# Recognition of RecX by a helical minibinder

The starting design was a 63-residue helical minibinder directed at the regulatory protein RecX from Caldicellulosiruptor. All structures and binding effects described here were predicted by computation, and none was measured.

Target sequence: MKDELYINKRRFVHFKNLIENYTRTKRHLEEYGEILPYEKIQQVIQKQRRREEQIDNIQKAILNEHDRENEVRNLVKNYLYTEGYLKYYRDKLPKQIVNNMLKKQVFRKIQLENLIKKVDEEK

Starting design: STEFAKAMTLEGLREILDFHQRLQGLLLKYQADRPSDEIAELIAINQGLIDIAQAEIARKEAA

The binder laid its second and third helices across a helical face of RecX. From helix 2, F19 sat among target Y79, K109, L112 and E113, while L23, L26, L27 and Y30 covered a largely nonpolar strip around target V72, V76 and I116. From helix 3, L42 and I45 rested against target L80. Salt bridges joined binder R34 to target E69, binder E38 to target R73 and K77, and binder E3 to target K109. Each design was made from, and compared with, the best one so far, called the baseline.

1. L23F scored below the starting design. The leucine, in helix 2, had fitted against target V76 and I116, and the mutant could not be placed reliably on RecX. A rigid aromatic ring was probably too bulky for a space that suited a branched aliphatic side chain.

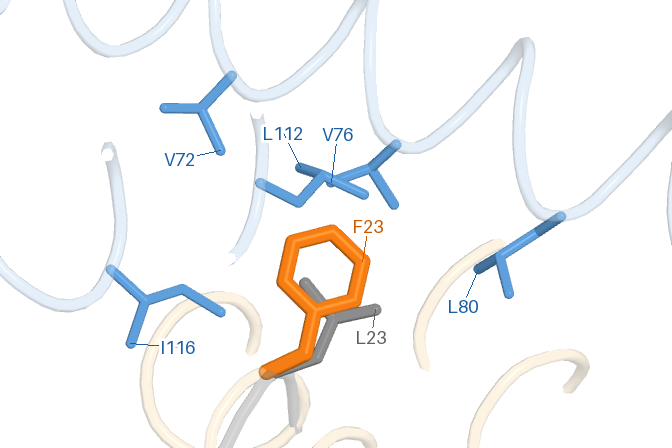
L23F overlaid on the baseline pose near target V76, L80 and I116, with the old side chain gray, the new one orange and target residues blue. Dashes in these pictures mark polar contacts in a single prediction; the description keeps to bonds found in a majority of the models.

2. E38W came out behind in the prediction. On helix 3, the glutamate had paired with both R73 and K77 of the target. No dependable pose emerged with tryptophan, but putting a large neutral ring in place of a carboxylate plausibly left this basic patch without its countercharge.

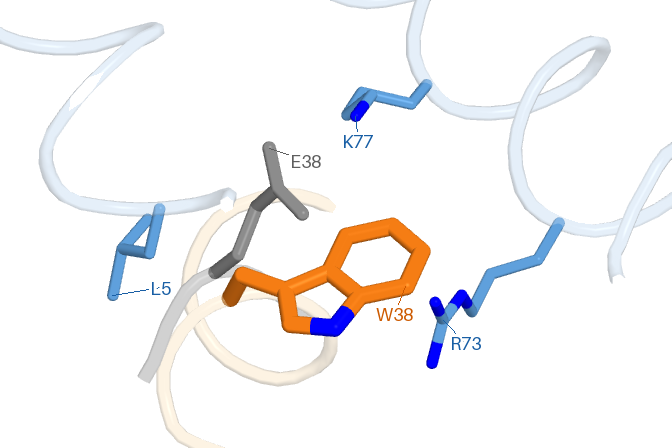
E38W beside target L5, R73 and K77.

3. Y30F scored about level with the baseline and was not kept. The phenylalanine stayed against target E69 and V72 and added contact with target R73, including a backbone hydrogen bond. Meanwhile, binder L26 drew away from target V72 and V119. The tyrosine hydroxyl appeared dispensable as long as the ring remained.

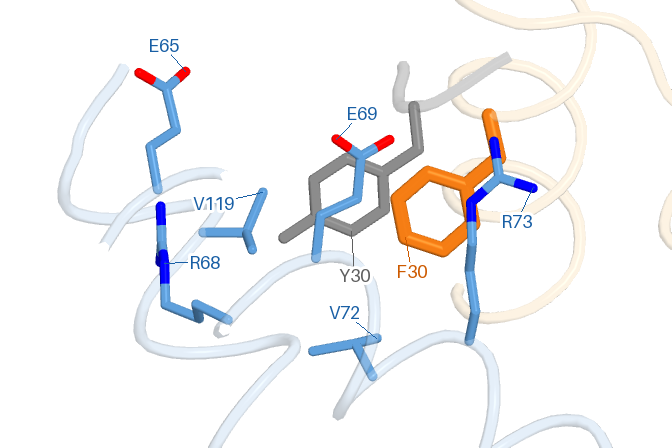
Y30F among target E69, V72 and R73.

4. D33K came out ahead in the prediction and became the baseline. The aspartate, at the end of helix 2, had only grazed target Y6, whereas lysine formed a salt bridge with target E65. With target E69 also nearby, a long, positive side chain probably suited this acidic edge better than a short, negative one. Along the same helix, binder L23, L26 and K29 gained contacts with target L112, I116 and D120, respectively, although binder N46 left target L80.

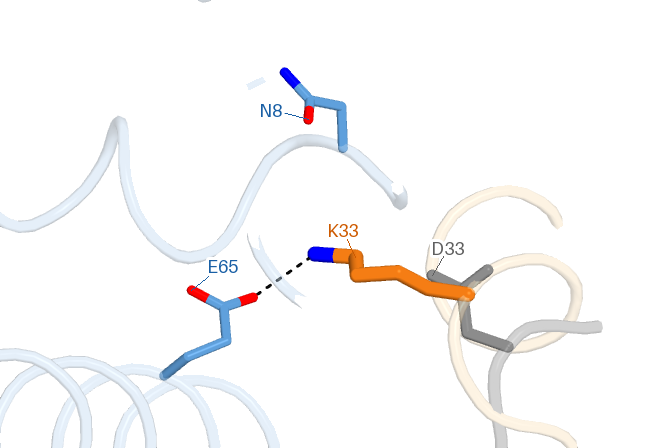
D33K with target N8 and E65.

5. E41M scored below the new baseline. On helix 3, the glutamate had formed a hydrogen bond with target Y81, a residue that methionine hardly reached. Binder L23 also lost target L112, and binder K29 its bridge to target D120, while binder K33 gained one to target E69. With changes so scattered, the result could not be assigned to the missing hydrogen bond.

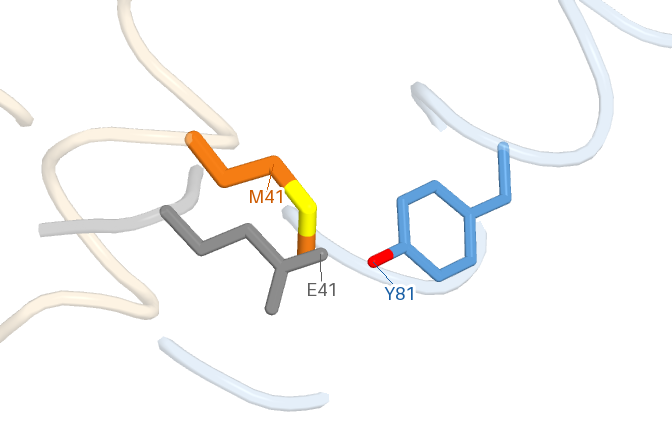
E41M next to target Y81.

6. With F4W, the design scored above the baseline, and the mutation was carried forward alongside D33K. The helix 1 phenylalanine had leaned on target R90. Tryptophan lay against target K87 instead, as did binder L49, and its broad indole ring may have offered a better surface for the lysine's aliphatic stem. At target K109, both the salt bridge from binder E3 and a close approach by the like-charged binder K6 disappeared.

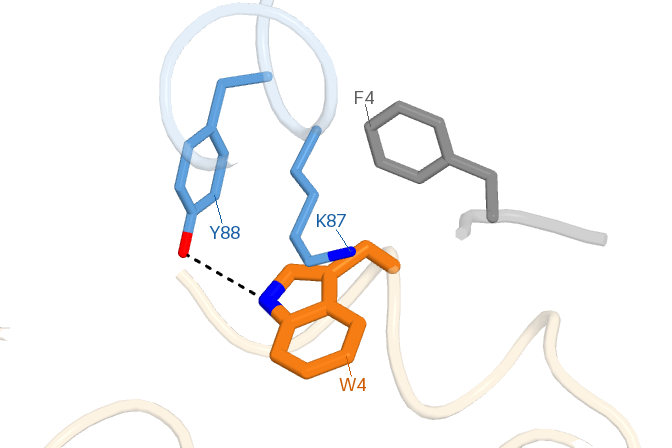
F4W near target K87 and Y88, with the earlier binder overlaid on the new pose.

7. L23K/L42Y/I45T fell far behind in the prediction. The three original side chains had together covered target V76, K77, L80, Y81 and L112, and the mutant had no trustworthy pose. A charge, a larger ring and a small polar group had entered the hydrophobic center of the interface at once. Any of them could have disrupted it, and their effects could not be separated.

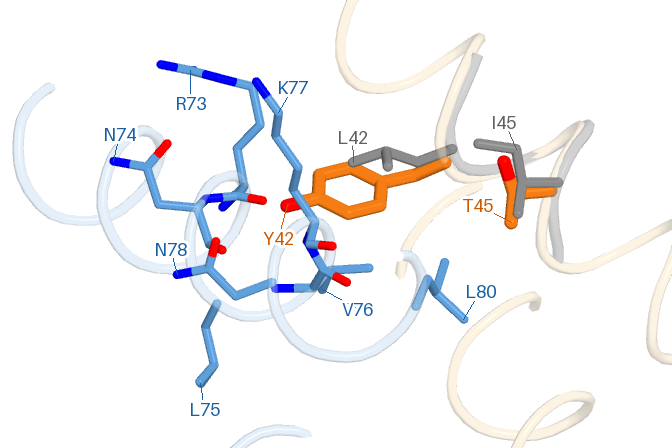
L42Y and I45T overlaid on the baseline pose near target R73, V76, K77 and L80.

8. S1P scored far below the baseline. The binder's N-terminal serine had made no lasting contact with RecX, and proline merely brushed target K87. Elsewhere, binder L26 lost contact with target L115. These small differences did not explain so large a drop.

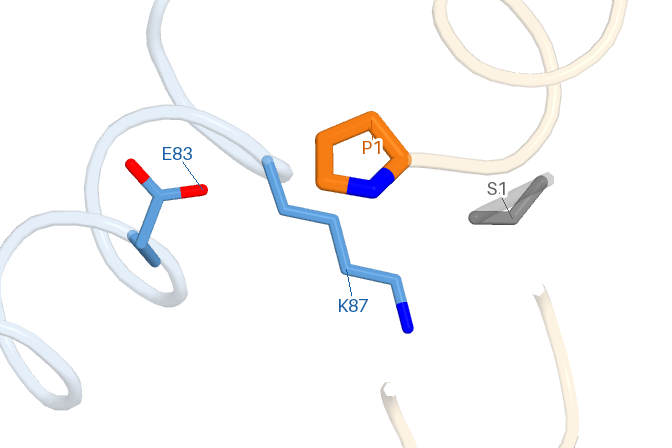
S1P near target E83 and K87, with the earlier binder overlaid on the new pose.

9. The prediction put F19S/H20W/A32I far behind the baseline. On helix 2, F19 had nestled among target Y79, K109, L112 and E113, H20 had formed a hydrogen bond with target E83, and A32 had lacked a consistent partner. The mutant's placement was uncertain. Serine probably left the phenylalanine's site unfilled, and tryptophan may have crowded the histidine's, but neither mutation was tested alone.

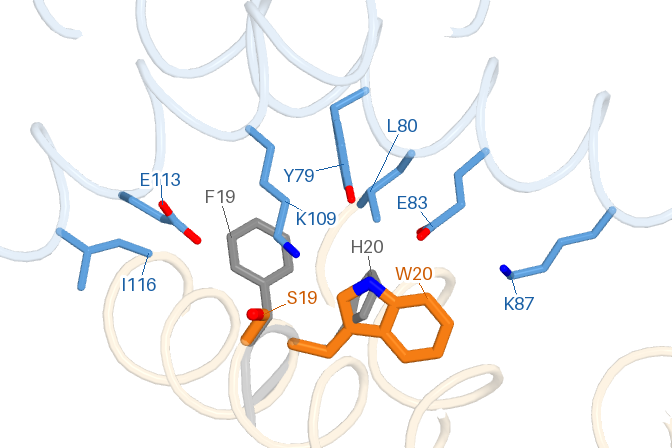
F19S and H20W overlaid on the baseline pose near target Y79, E83, K109 and E113.

10. K33N scored far below the baseline. In this baseline the lysine touched target E65 only lightly, and asparagine made an equally faint contact with target L5. Farther along helix 2, binder L23 lost target L112, and binder L26 lost target L115 and I116. Lysine had now outscored both aspartate and asparagine, suggesting that length and positive charge mattered here, though its light contact alone did not account for the size of the loss.

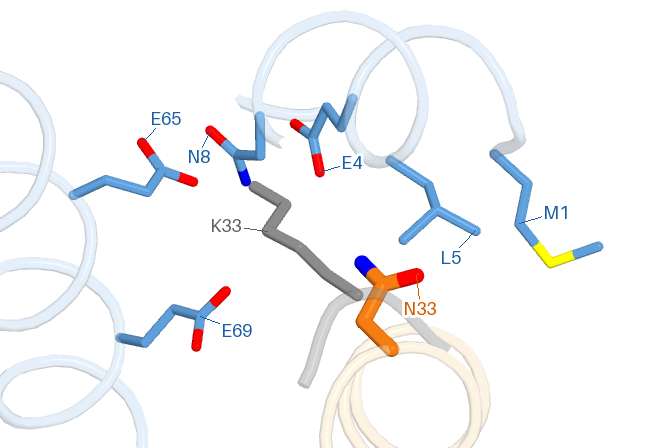
K33N with target L5, E65 and E69.

11. R34L/I45H/N46Y came out far behind in the prediction. From the loop after helix 2, R34 had formed a salt bridge with target E69, while binder I45 had met target L80 and Y81, and binder N46 target L80. The mutant gave no reliable complex. Leucine could not preserve the ion pair, and the two new rings may have fitted poorly against target L80, but each mutation's share remained unknown.

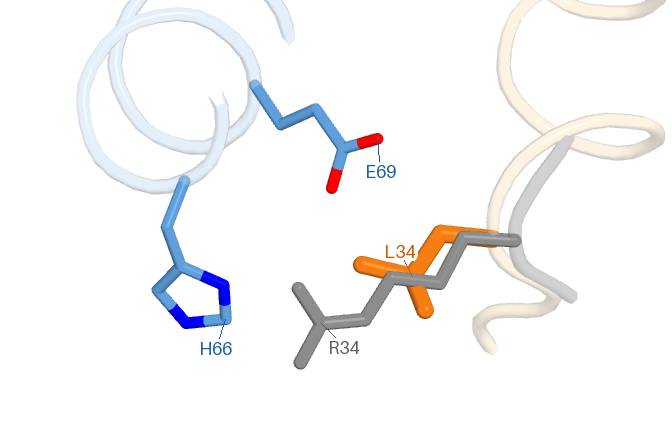
R34L overlaid on the baseline pose beside target H66 and E69.

12. I16F/I39T/L49F scored above the baseline, and all three mutations were carried forward. On helix 2, I16 had made no persistent contact, but F16 reached target E83 and K87. On helix 3, L49 had touched only target K87, whereas F49 spread across target L80, E83, G84 and K87. Binder T39 replaced the isoleucine's packing against target R73 with a hydrogen bond. Because glycine has no side chain, target G84 plausibly left a shallow hollow that a flat ring could cover. The gain nevertheless belonged to the three mutations together.

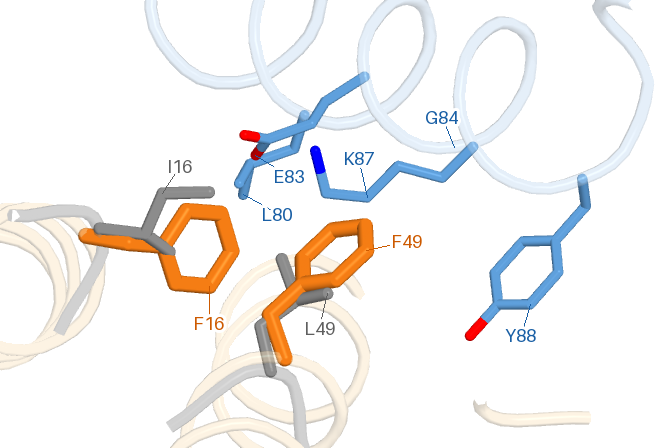
L49F and I16F with target L80, E83, G84 and K87.

13. K29Q left the prediction essentially unchanged, and the baseline stood. The helix 2 lysine had only skimmed target V119. Glutamine settled against target M1, and binder R34 gained a hydrogen bond to target H66. This peripheral position appeared to have little need for a charge.

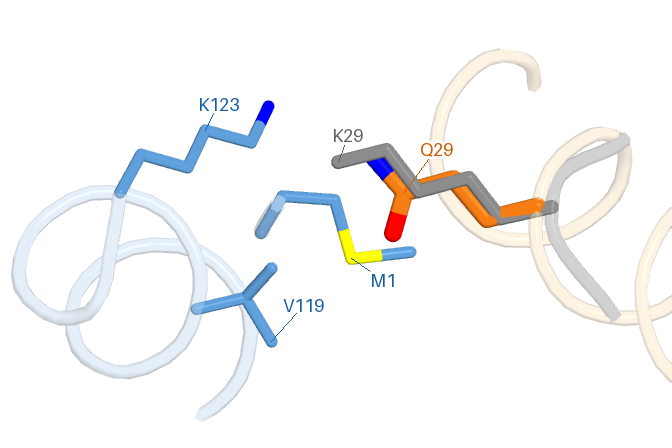
K29Q near target M1, V119 and K123.

14. W4Y scored below the baseline. By this stage the tryptophan lay against target K87 and Y88 and formed a hydrogen bond with the latter. Tyrosine made only a glancing contact with target R90, the original phenylalanine's partner, and binder F16 and F49 both lost target K87. The larger indole seemed to help hold an aromatic cluster around that lysine in a way a single ring did not.

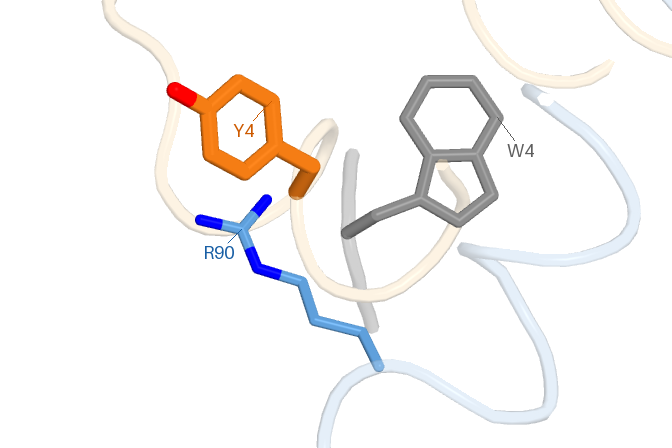
W4Y near target R90, with the earlier binder overlaid on the new pose.

15. E41A came out about even with the baseline and was not adopted. Alanine gave up the hydrogen bond to target Y81 and put no stable contact in its place. That bond therefore seemed to contribute little, and the earlier setback with methionine, on a different baseline, probably had another cause.

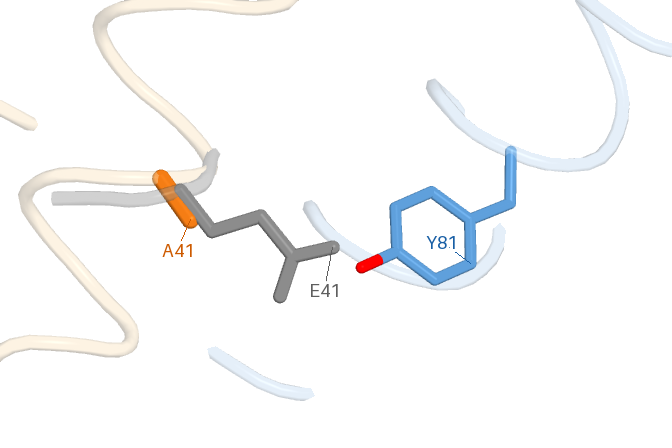
E41A next to target Y81.

16. W4L/R34Y/E41W scored far below the baseline. Binder L4 gave up target K87 and Y88 for a marginal contact with target R90, and binder F16 also lost target K87. Binder Y34 lay against target E65 and E69 and formed a hydrogen bond with the former, but lacked the arginine's salt bridge. Binder W41 retained a hydrogen bond to target Y81. Losing the indole at position 4 and the charge at position 34 was consistent with earlier setbacks, although this design isolated neither effect.

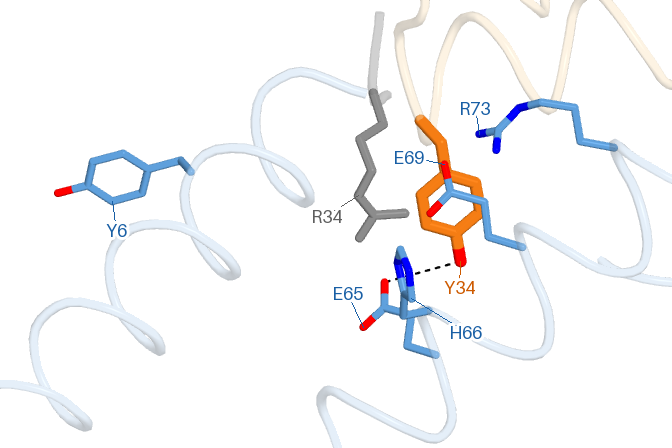
R34Y among target E65, H66, E69 and R73.

17. S1N/R22Q/L27P scored on a par with the baseline and was not kept. Binder N1 turned a slight touch on target Y88 into closer packing and a backbone hydrogen bond, and binder Q22 kept the arginine's contact with target I116. Binder P27 and L23 both lost target V76, which binder L26 picked up, and binder L42 left target L80. Proline usually strains a helix, so the even result may have concealed offsetting gains and losses.

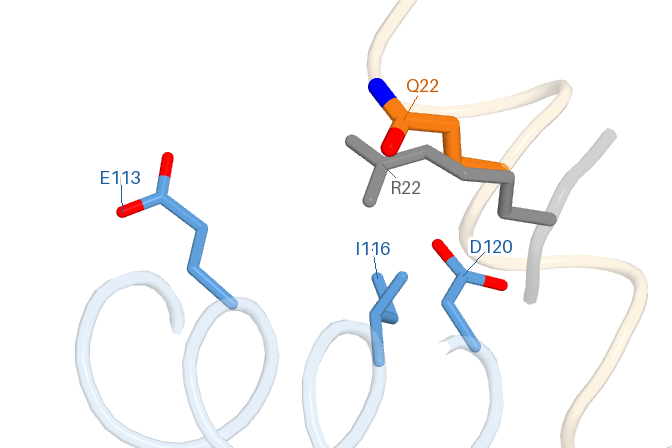
R22Q near target E113, I116 and D120.

The best design overall was design 12, which carried F4W/I16F/D33K/I39T/L49F. It scored far above the starting design, and its interface was predicted with confidence.

Final design: STEWAKAMTLEGLREFLDFHQRLQGLLLKYQAKRPSDETAELIAINQGFIDIAQAEIARKEAA

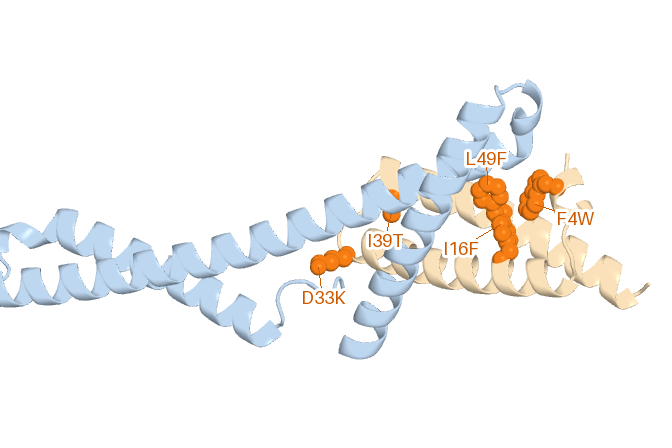
The whole final complex, with RecX pale blue, the binder pale orange and the side chains that differ from the start shown as orange spheres.

Taken together, the predictions favored a binder with a hydrophobic center, an aromatic cluster at one end and complementary charges at the other. At the center, binder F19 filled the site between target Y79 and L112, while the aliphatic L23, L42 and I45 covered the surface around target V76, L80 and Y81. At the aromatic end, tryptophan was preferred to phenylalanine or tyrosine at binder position 4. Binder F16 and F49, favored as a set with T39, joined it around target K87. At the charged end, the preferred arrangement placed basic K33 and R34 opposite target E65 and E69, and acidic E38 opposite target R73 and K77.

The predictions tolerated glutamine at binder position 29, phenylalanine at 30 and alanine at 41. They disfavored phenylalanine at 23, a short neutral or acidic side chain at 33, tryptophan at 38, and combinations that removed R34 or brought polar groups and extra bulk into the center. They also argued against proline at position 1 and methionine at 41, for reasons the contacts left unclear.